# An antibody Fv against a DUF4019 protein

The target is a DUF4019 domain-containing protein from Gammaproteobacteria: MKKLILILSLCISSVAWANPMSGSSAAQEWLNIIDAGQYGESWQKAGSFFKSQLSQNKWESILKGIRIPLGKVTSRAELSAKKYSTLPGVPDGKYLVIQFKTEFQNKKSSTETLTLSKNSGQWLPVGYFIN

The starting antibody Fv is: VH: DVQLQESGPSLVKPSQTLSLTCSVTGDSVSSFMWSWIRKFPGNRLEYMGYVVLLVPPEYNPSLKSRISITRDTSKNQYYLDLNSVTTEDTATYYCANLFSGYWGQGTLVTVSA VL: DIVLTQSPATLSVTPGNSVSLSCRASQSVSIFLHWYQQKSHESPRLLIKAATSLESGIPSRFSGSGSGTDFTLSINSVETEDFGMYFCQQSYESPTTFGGGTKLEIK

This is the structural model for those sequences.
């Protein structure tokens, strides 16, 4: 009888932390849009602060300049996810900064940093950079 | 058209803080990445660091105990502070957007007693 | 840090002739190698991004080639406005680094 394995799985499920994981799910969905080359859609699905700082056309030009030379993503793993109530140069609020270790066809060791804001009531991207 | 212009002192004494301003027109300092680079006598270029909207700044490790790069979106400016300078910090300092390839004209800063 | 070595240090050329400038990286930078021009008393100007991509507004006589560790900037039929300094830059690994430059001068 494998009841002990079910108990461990049930404990993991019962503490699945649905609230902390919603920001990571929003991040993955948004990055999937970018990975598919849908840069205009990534702007349209970003937070209002991001849209107030960058036009759609400028964002598409930036992402083409960054992502095309890198090639396709070959792996991505979350390294960290940290919540903040303050960040420099922006209004106080609820922010989540997620870092990923990402491999691209043309660059095997990169860090993607994605900042999300919960200002609208849901986690929306407001900052993205690849190092 | 995007234009960058450095301003600040041309002479700084050893052990003081070097503070420079980059004024940007034709683009917003909040819109992506903004860098400082310096060129030493003998034409060696050194990347110093950058700021990006809502992403932690990254500094050259050779400088990270002494350097701070900040911005003021209301003035559309970003800044370099380099602490505890020595004569080896004498260089022409450039602000730049390395992604778009726009650079300022540079400002020579001499560190001398 | 990745060291970029440019050669030659100085290149003298008669206008109308073609030249090639070399940039060699101490380790692979894939295609993340960029070329700049800096004329006397001017800001650096981006010519080539990602080894081969000619920037908008740059004359087609400029071209870039290479990947990994060996990169070349070629100028077909050099014009008098082309004289000045040329730098390579890598953006593959932090911190970004620059080459020592090649001075292109009139022969």
């Amino acid at each position: 009888m494998k009841k002990l394995i079910l108990i461990l799985s049930l404990c993991i499920s019962s503490v699945a932390w649905a609230n902390p994981m919603s920001g990571s799910s929003a991040a993955q969905e948004w990055l999937n849009i970018i990975d598919a080359g849908q840069y205009g859609e990534s702007w349209q699905k970003a937070g209002s602060f991001f849209k107030s700082q960058l036009s759609q056309n400028k964002w598409e030009s930036i992402l083409k300049g960054i992502r095309i030379p890198l090639g396709k993503v070959t792996s991505r793993a979350e390294l960290s996810a940290k919540k903040y109530s303050t960040l420099p140069g922006v209004p106080d609020g609820k922010y989540l900064v997620i870092q990923f270790k990402t491999e691209f066809q043309n660059k095997k060791s990169s860090t993607e940093t994605l900042t999300l804001s919960k200002n609208s009531g849901q986690w929306l991207p407001v900052g993205y950079f690849i190092n | 058209d995007v234009q960058l212009q450095e301003s600040g002192p041309s002479l700084v004494k050893p052990s003081q803080t070097l503070s420079l301003t980059c004024s940007v027109t034709g683009d917003s300092v909040s819109s992506f990445m903004w860098s400082w680079i310096r060129k030493f006598p003998g034409n060696r270029l050194e990347y110093m660091g950058y700021v990006v909207l809502l992403v932690p700044p990254e500094y050259n490790p050779s400088l990270k105990s002494r350097i701070s790069i900040t911005r003021d979106t209301s003035k559309n400016q970003y800044y370099l502070d380099l602490n505890s300078v020595t004569t080896e910090d004498t260089a022409t300092y450039y602000c730049a957007n390395l992604f778009s390839g726009y650079w300022g004209q540079g400002t020579l800063v001499t560190v001398s007693a | 840090d990745i060291v970029l070595t440019q050669s030659p240090a100085t290149l003298s050329v008669t206008p109308g002739n073609s030249v090639s400038l070399s940039c060699r990286a101490s380790q692979s930078v894939s295609i993340f190698l960029h070329w700049y021009q800096q004329k006397s008393h001017e800001s650096p100007r981006l010519l080539i991004k990602a080894a081969t991509s000619l920037e908008s507004g740059i004359p087609s006589r400029f071209s870039g080639s290479g990947s990994g560790t060996d990169f070349t900037l070629s100028i077909n039929s050099v014009e008098t406005e082309d004289f000045g300094m040329y730098f390579c830059q890598q953006s593959y690994e932090s911190p970004t680094t620059f080459g020592g430059g090649t001075k292109l001068e009139i022969k």

The site spans helices bearing F49, Q53, K58, I62, I66 and P69, strands bearing T113, T115 and V126 through N131, and loops around V90 and K107. The heavy chain covers the strands and neighbouring helices, while the light chain reaches P69 and the K107 loop.

Binder residues carry H: or L: and are numbered sequentially along each chain; target residues have no prefix. Every structure and change in binding described here is computed, with none measured. Each step is compared with the baseline, the best design so far.

## CDR-L3 near N131

L:S94N is predicted to be tolerated, with no real change, so the baseline stays. Serine has no steady target contact here, and asparagine only grazes N131.

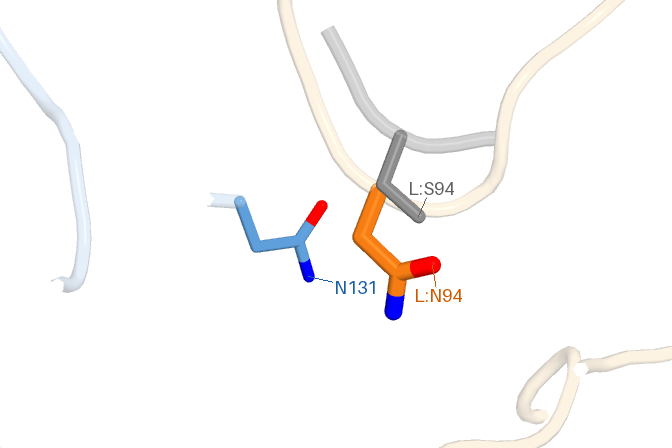
L:S94N beside N131, with the old side chain gray, the new one orange and target residues blue. These views use one predicted model apiece and draw its polar contacts as dashes; the text follows the consensus of the predictions, so the two can differ.

## The heavy-chain loops and the K107 edge

H:F32Y gives a predicted gain and becomes the baseline. Both rings lie against I62, I66 and F129, and H:L53 now also meets F50 and L54. In later baselines the tyrosine hydrogen-bonds to the I130 backbone, so its hydroxyl may add a polar anchor to the same hydrophobic fit.

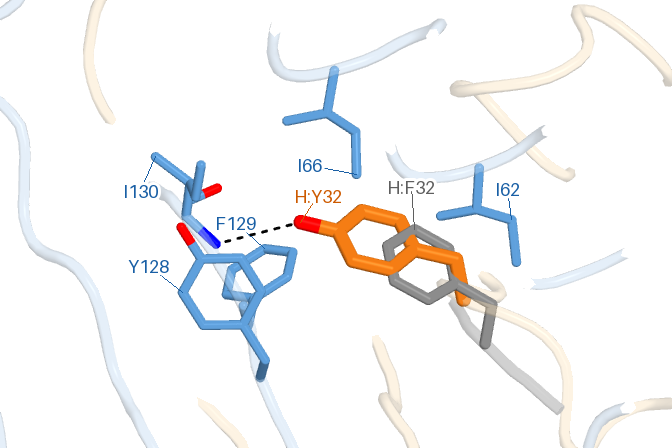
H:F32Y with I62, I66, F129 and I130.

With H:L54F + L:Y92G, predicted affinity is higher, and both mutations are kept. H:F54 retains leucine's contacts with F49, V90 and V126 and its backbone hydrogen bond to T115, and adds packing against Y95 and T115. L:G92 gives up the tyrosine's packing and backbone bond with K107, while H:L53 loses its recent contacts and H:V55 leaves G127. Fuller packing by the ring is a plausible cause of the gain, but the mutations are not separated.

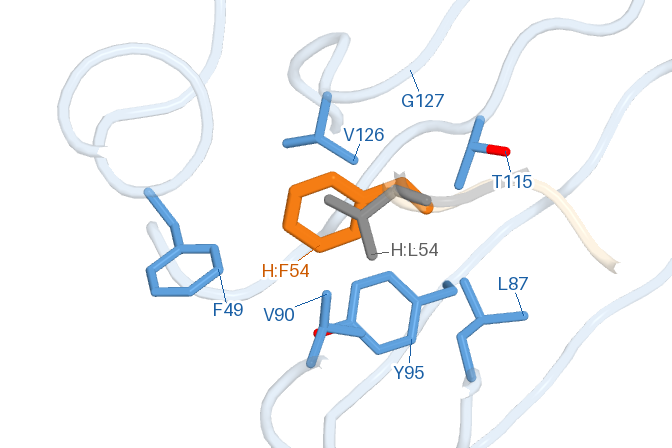
H:L54F among F49, V90, Y95, T115 and V126.

H:M33E scores above the baseline and is carried forward. Glutamate rests on F129 as methionine does, with no salt bridge to explain the gain. Elsewhere H:V55 regains G127 and H:R71 hydrogen-bonds to the P88 backbone, so the benefit may be indirect.

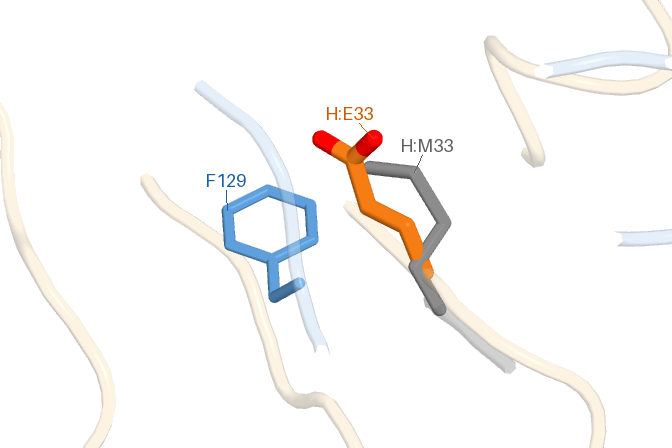
H:M33E next to F129.

H:S28T + H:Y32W + H:F54L is predicted to be damaging and is dropped. H:T28 brushes Q53 just as serine does. H:W32 reaches W59 and Y128 but lacks tyrosine's bond to I130, and H:L54 exchanges packing on Y95 and T115 for L87. The H:P56 contact with L87 and the H:R71 bond also go. Either of the two ring changes could account for the loss.

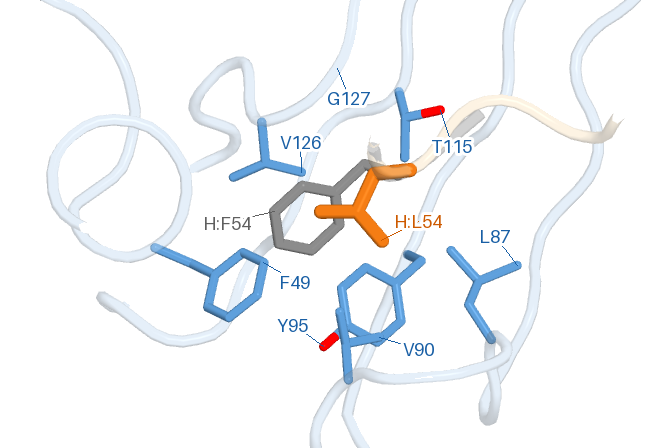
H:F54L with F49, L87, V90, Y95 and T115.

## CDR-L1

L:V29I leaves predicted affinity about level and is not adopted. Neither side chain makes lasting contact with the target, so the extra carbon has nothing there to bind.

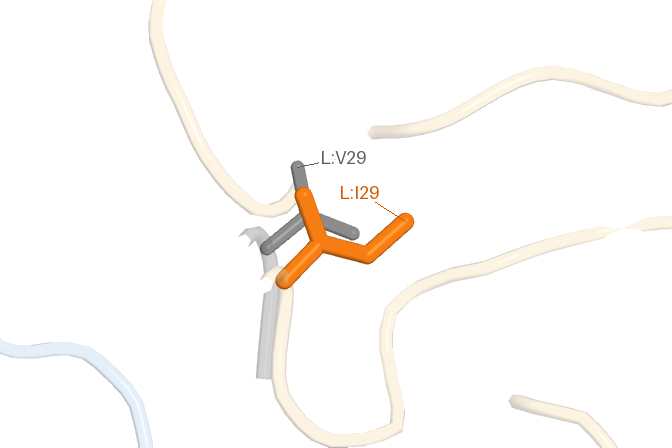
L:V29I, with no target residue close enough to draw.

## CDR-H1 and CDR-H2 along the helices and strands

H:S31L brings a large predicted loss and is discarded. Serine sits lightly against L54, K58 and I62, whereas leucine presses on L54 alone. The H:V55 contact with G127 and the H:R71 bond disappear. The position probably has little room, so that added bulk disturbs the fit elsewhere.

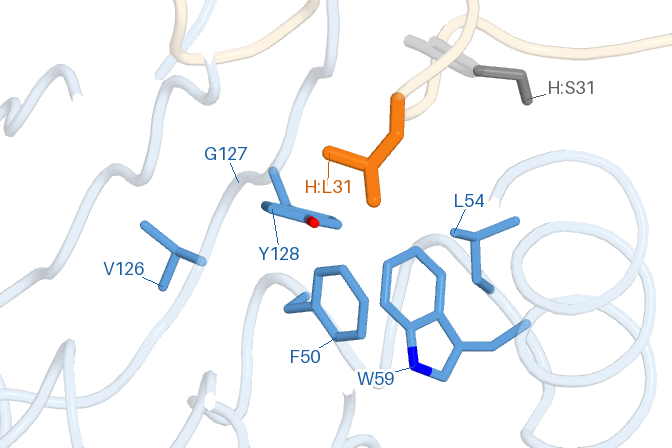
H:S31L near F50, L54 and W59, with the old binder laid onto the new pose.

H:V55L + H:P56S scores far below the baseline, which stands. H:L55 keeps T113 and F129 but misses G127, and H:S56 replaces none of proline's packing on Y84, L87 and V97. Backbone hydrogen bonds from H:F54 to T115 and L:S91 to K107 are lost, despite some new packing on F49, Q53 and L54. Removing a rigid proline and a β-branched valine together may loosen CDR-H2.

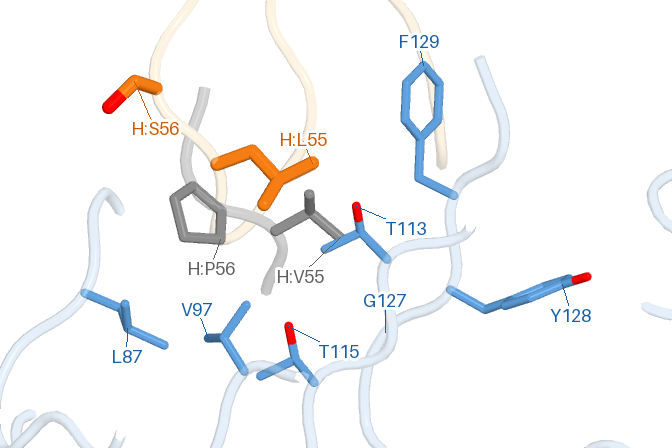
H:V55L + H:P56S with L87, V97, T113, G127 and F129.

## The helix around I66 and the F129 strand

For H:F99L + L:I31M the prediction is essentially unchanged, and neither is kept at this step. H:L99 holds only I66, where phenylalanine also covers I62 and G65, while L:M31 sits more firmly on P69 than isoleucine does. The effects may cancel, or both may be small.

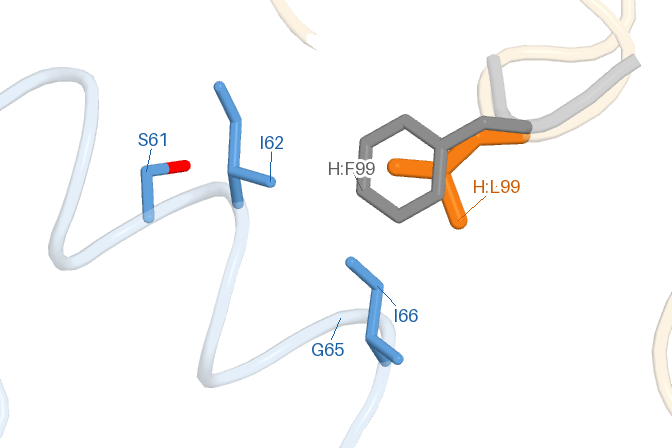
H:F99L facing I62, G65 and I66.

H:V55I + H:F99L + L:S94K is predicted to be advantageous, and all three enter the baseline. H:I55 adds Y128 to valine's contacts with T113, G127 and F129. This time H:L99 covers I62, G65 and I66. L:K94 only skims T111 and N131, giving up a hydrogen bond to N131 that serine makes in the outgoing baseline, and the H:R71 bond goes too. Isoleucine's longer reach with the same β-branch is a reasonable explanation, though it is never tested alone.

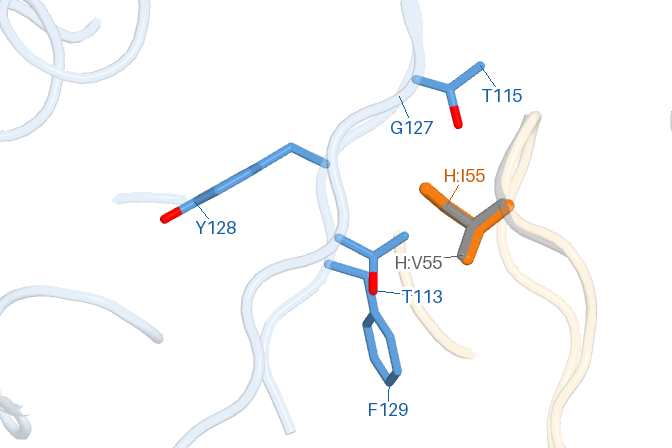
H:V55I against T113, G127, Y128 and F129.

Predicted affinity is much lower with H:Y32G + H:E33R + H:I55V, so the baseline holds. Glycine removes all the packing and the I130 bond at H:32. H:R33 still lies on F129 but reverses the charge. H:V55 retains only T113, and H:L99 loses I62. Stripping the cover from I62, I66 and F129 is the likely cost, and the effect of the charge cannot be separated from it.

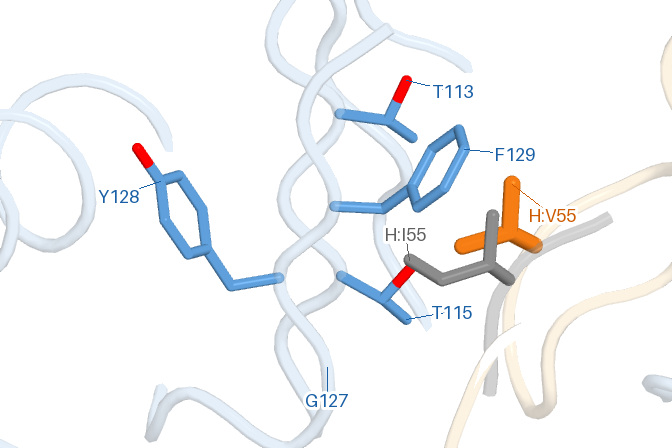
H:I55V with T113, G127, Y128 and F129.

## The polar rim and the patch around V90

H:S30G + L:S91A yields a predicted loss and is set aside. H:G30 cannot make serine's hydrogen bond to Q53, whereas L:A91 keeps its bond to K107, which uses the backbone. That points to H:30, although glycine's flexibility or the missing light-chain hydroxyl could also matter.

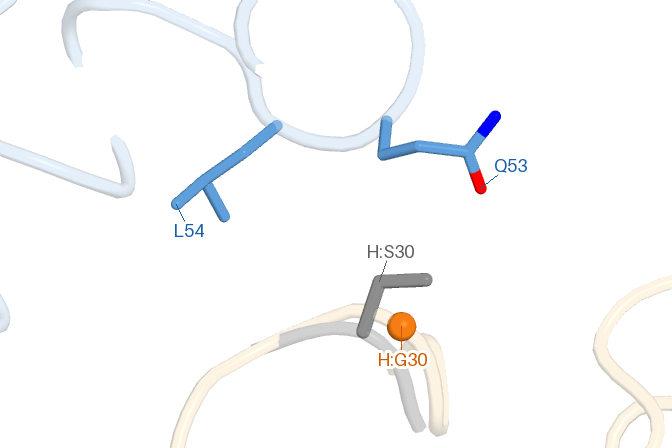
H:S30G beside Q53 and L54.

H:D27I + H:F54I scores below the baseline and is not retained. At H:27, a salt bridge with K58 becomes a nonpolar contact that leaves the lysine's charge unpaired. H:I54 keeps most of the ring's contacts but falls short of Y95, and H:P56 loses L87. Both mutations may contribute.

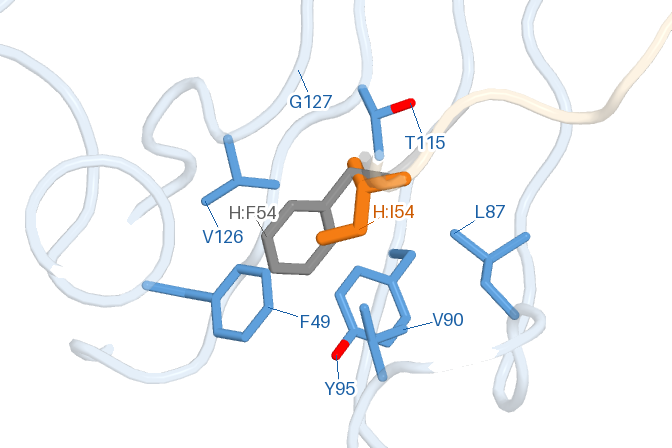
H:F54I among F49, V90, Y95, T115 and V126.

With H:L53F + H:F54L, predicted affinity is lower, and the baseline is unchanged. H:F53 adds F49 and V90 to leucine's contact with Q53. H:L54 gains L87, which H:P56 loses, but gives up packing on F49, Y95 and T115. A ring one position earlier apparently cannot stand in for the one at H:54.

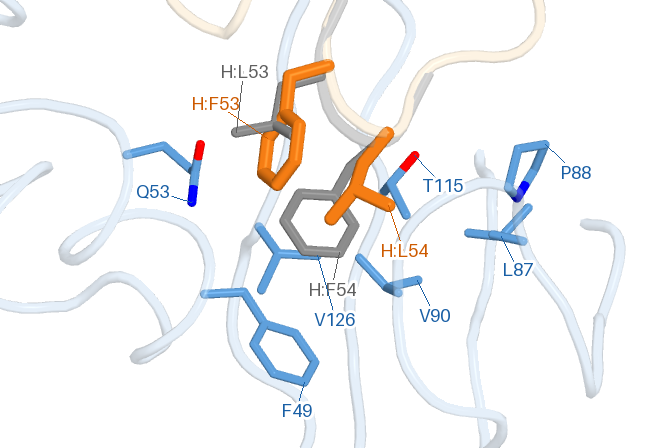
H:L53F + H:F54L with F49, Q53, L87, V90 and T115.

H:S31T + H:F54L + L:I31A is predicted to be severely damaging and is dropped. H:T31 presses on L54, as leucine does at this position, H:L54 again misses Y95, and L:A31 loses isoleucine's contact with N106. Crowding at H:31 would fit the earlier single mutation, but all three may share the cost.

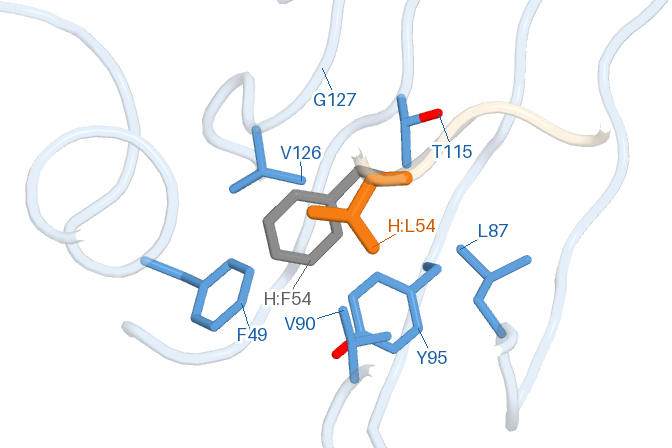
H:F54L with F49, L87, V90, Y95 and V126.

## The resulting interface

The best design carries H:F32Y + H:M33E + H:L54F + H:V55I + H:F99L + L:Y92G + L:S94K. It scores far above the start, and its interface is modelled with confidence.

Its sequence is: VH: DVQLQESGPSLVKPSQTLSLTCSVTGDSVSSYEWSWIRKFPGNRLEYMGYVVLFIPPEYNPSLKSRISITRDTSKNQYYLDLNSVTTEDTATYYCANLLSGYWGQGTLVTVSA VL: DIVLTQSPATLSVTPGNSVSLSCRASQSVSIFLHWYQQKSHESPRLLIKAATSLESGIPSRFSGSGSGTDFTLSINSVETEDFGMYFCQQSGEKPTTFGGGTKLEIK

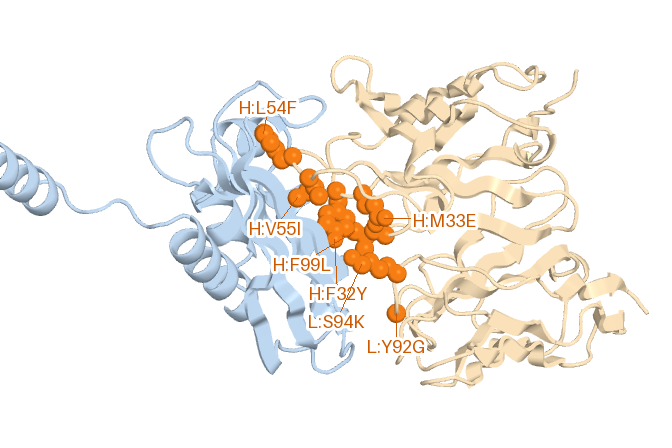
The whole final complex, with the target pale blue, the binder pale orange and side chains that differ from the start as orange spheres.

## What the target wants

The predictions favor hydrophobic cover of two neighbouring patches. On I62, I66 and F129, they favor tyrosine at H:32, combining a ring with a hydrogen bond to I130, while leucine or phenylalanine serves at H:99. H:Y50, H:V52 and H:E33 also rest on F129, and glutamate outscores methionine there for unclear reasons. On F49, V90, Y95 and V126, they favor phenylalanine at H:54 with its backbone bond to T115, followed by β-branched H:I55 and rigid H:P56. These CDR-H2 preferences come from combined mutations and are less certain.

At the rim, the favored designs keep H:D27 paired with K58, H:S30 bonded to Q53 and a small serine at H:31. L:F32 covers P69, L70 and the K107 loop, supported by L:S30, L:I31 and the L:S91 backbone. L:29 and L:94 appear permissive, and L:92 needs no ring.

The clearest thing to avoid is bulk at H:31. The predictions also disfavor combinations that put glycine or tryptophan at H:32, an aliphatic residue at H:54 or serine at H:56, or that remove the polar partners of Q53 and K58.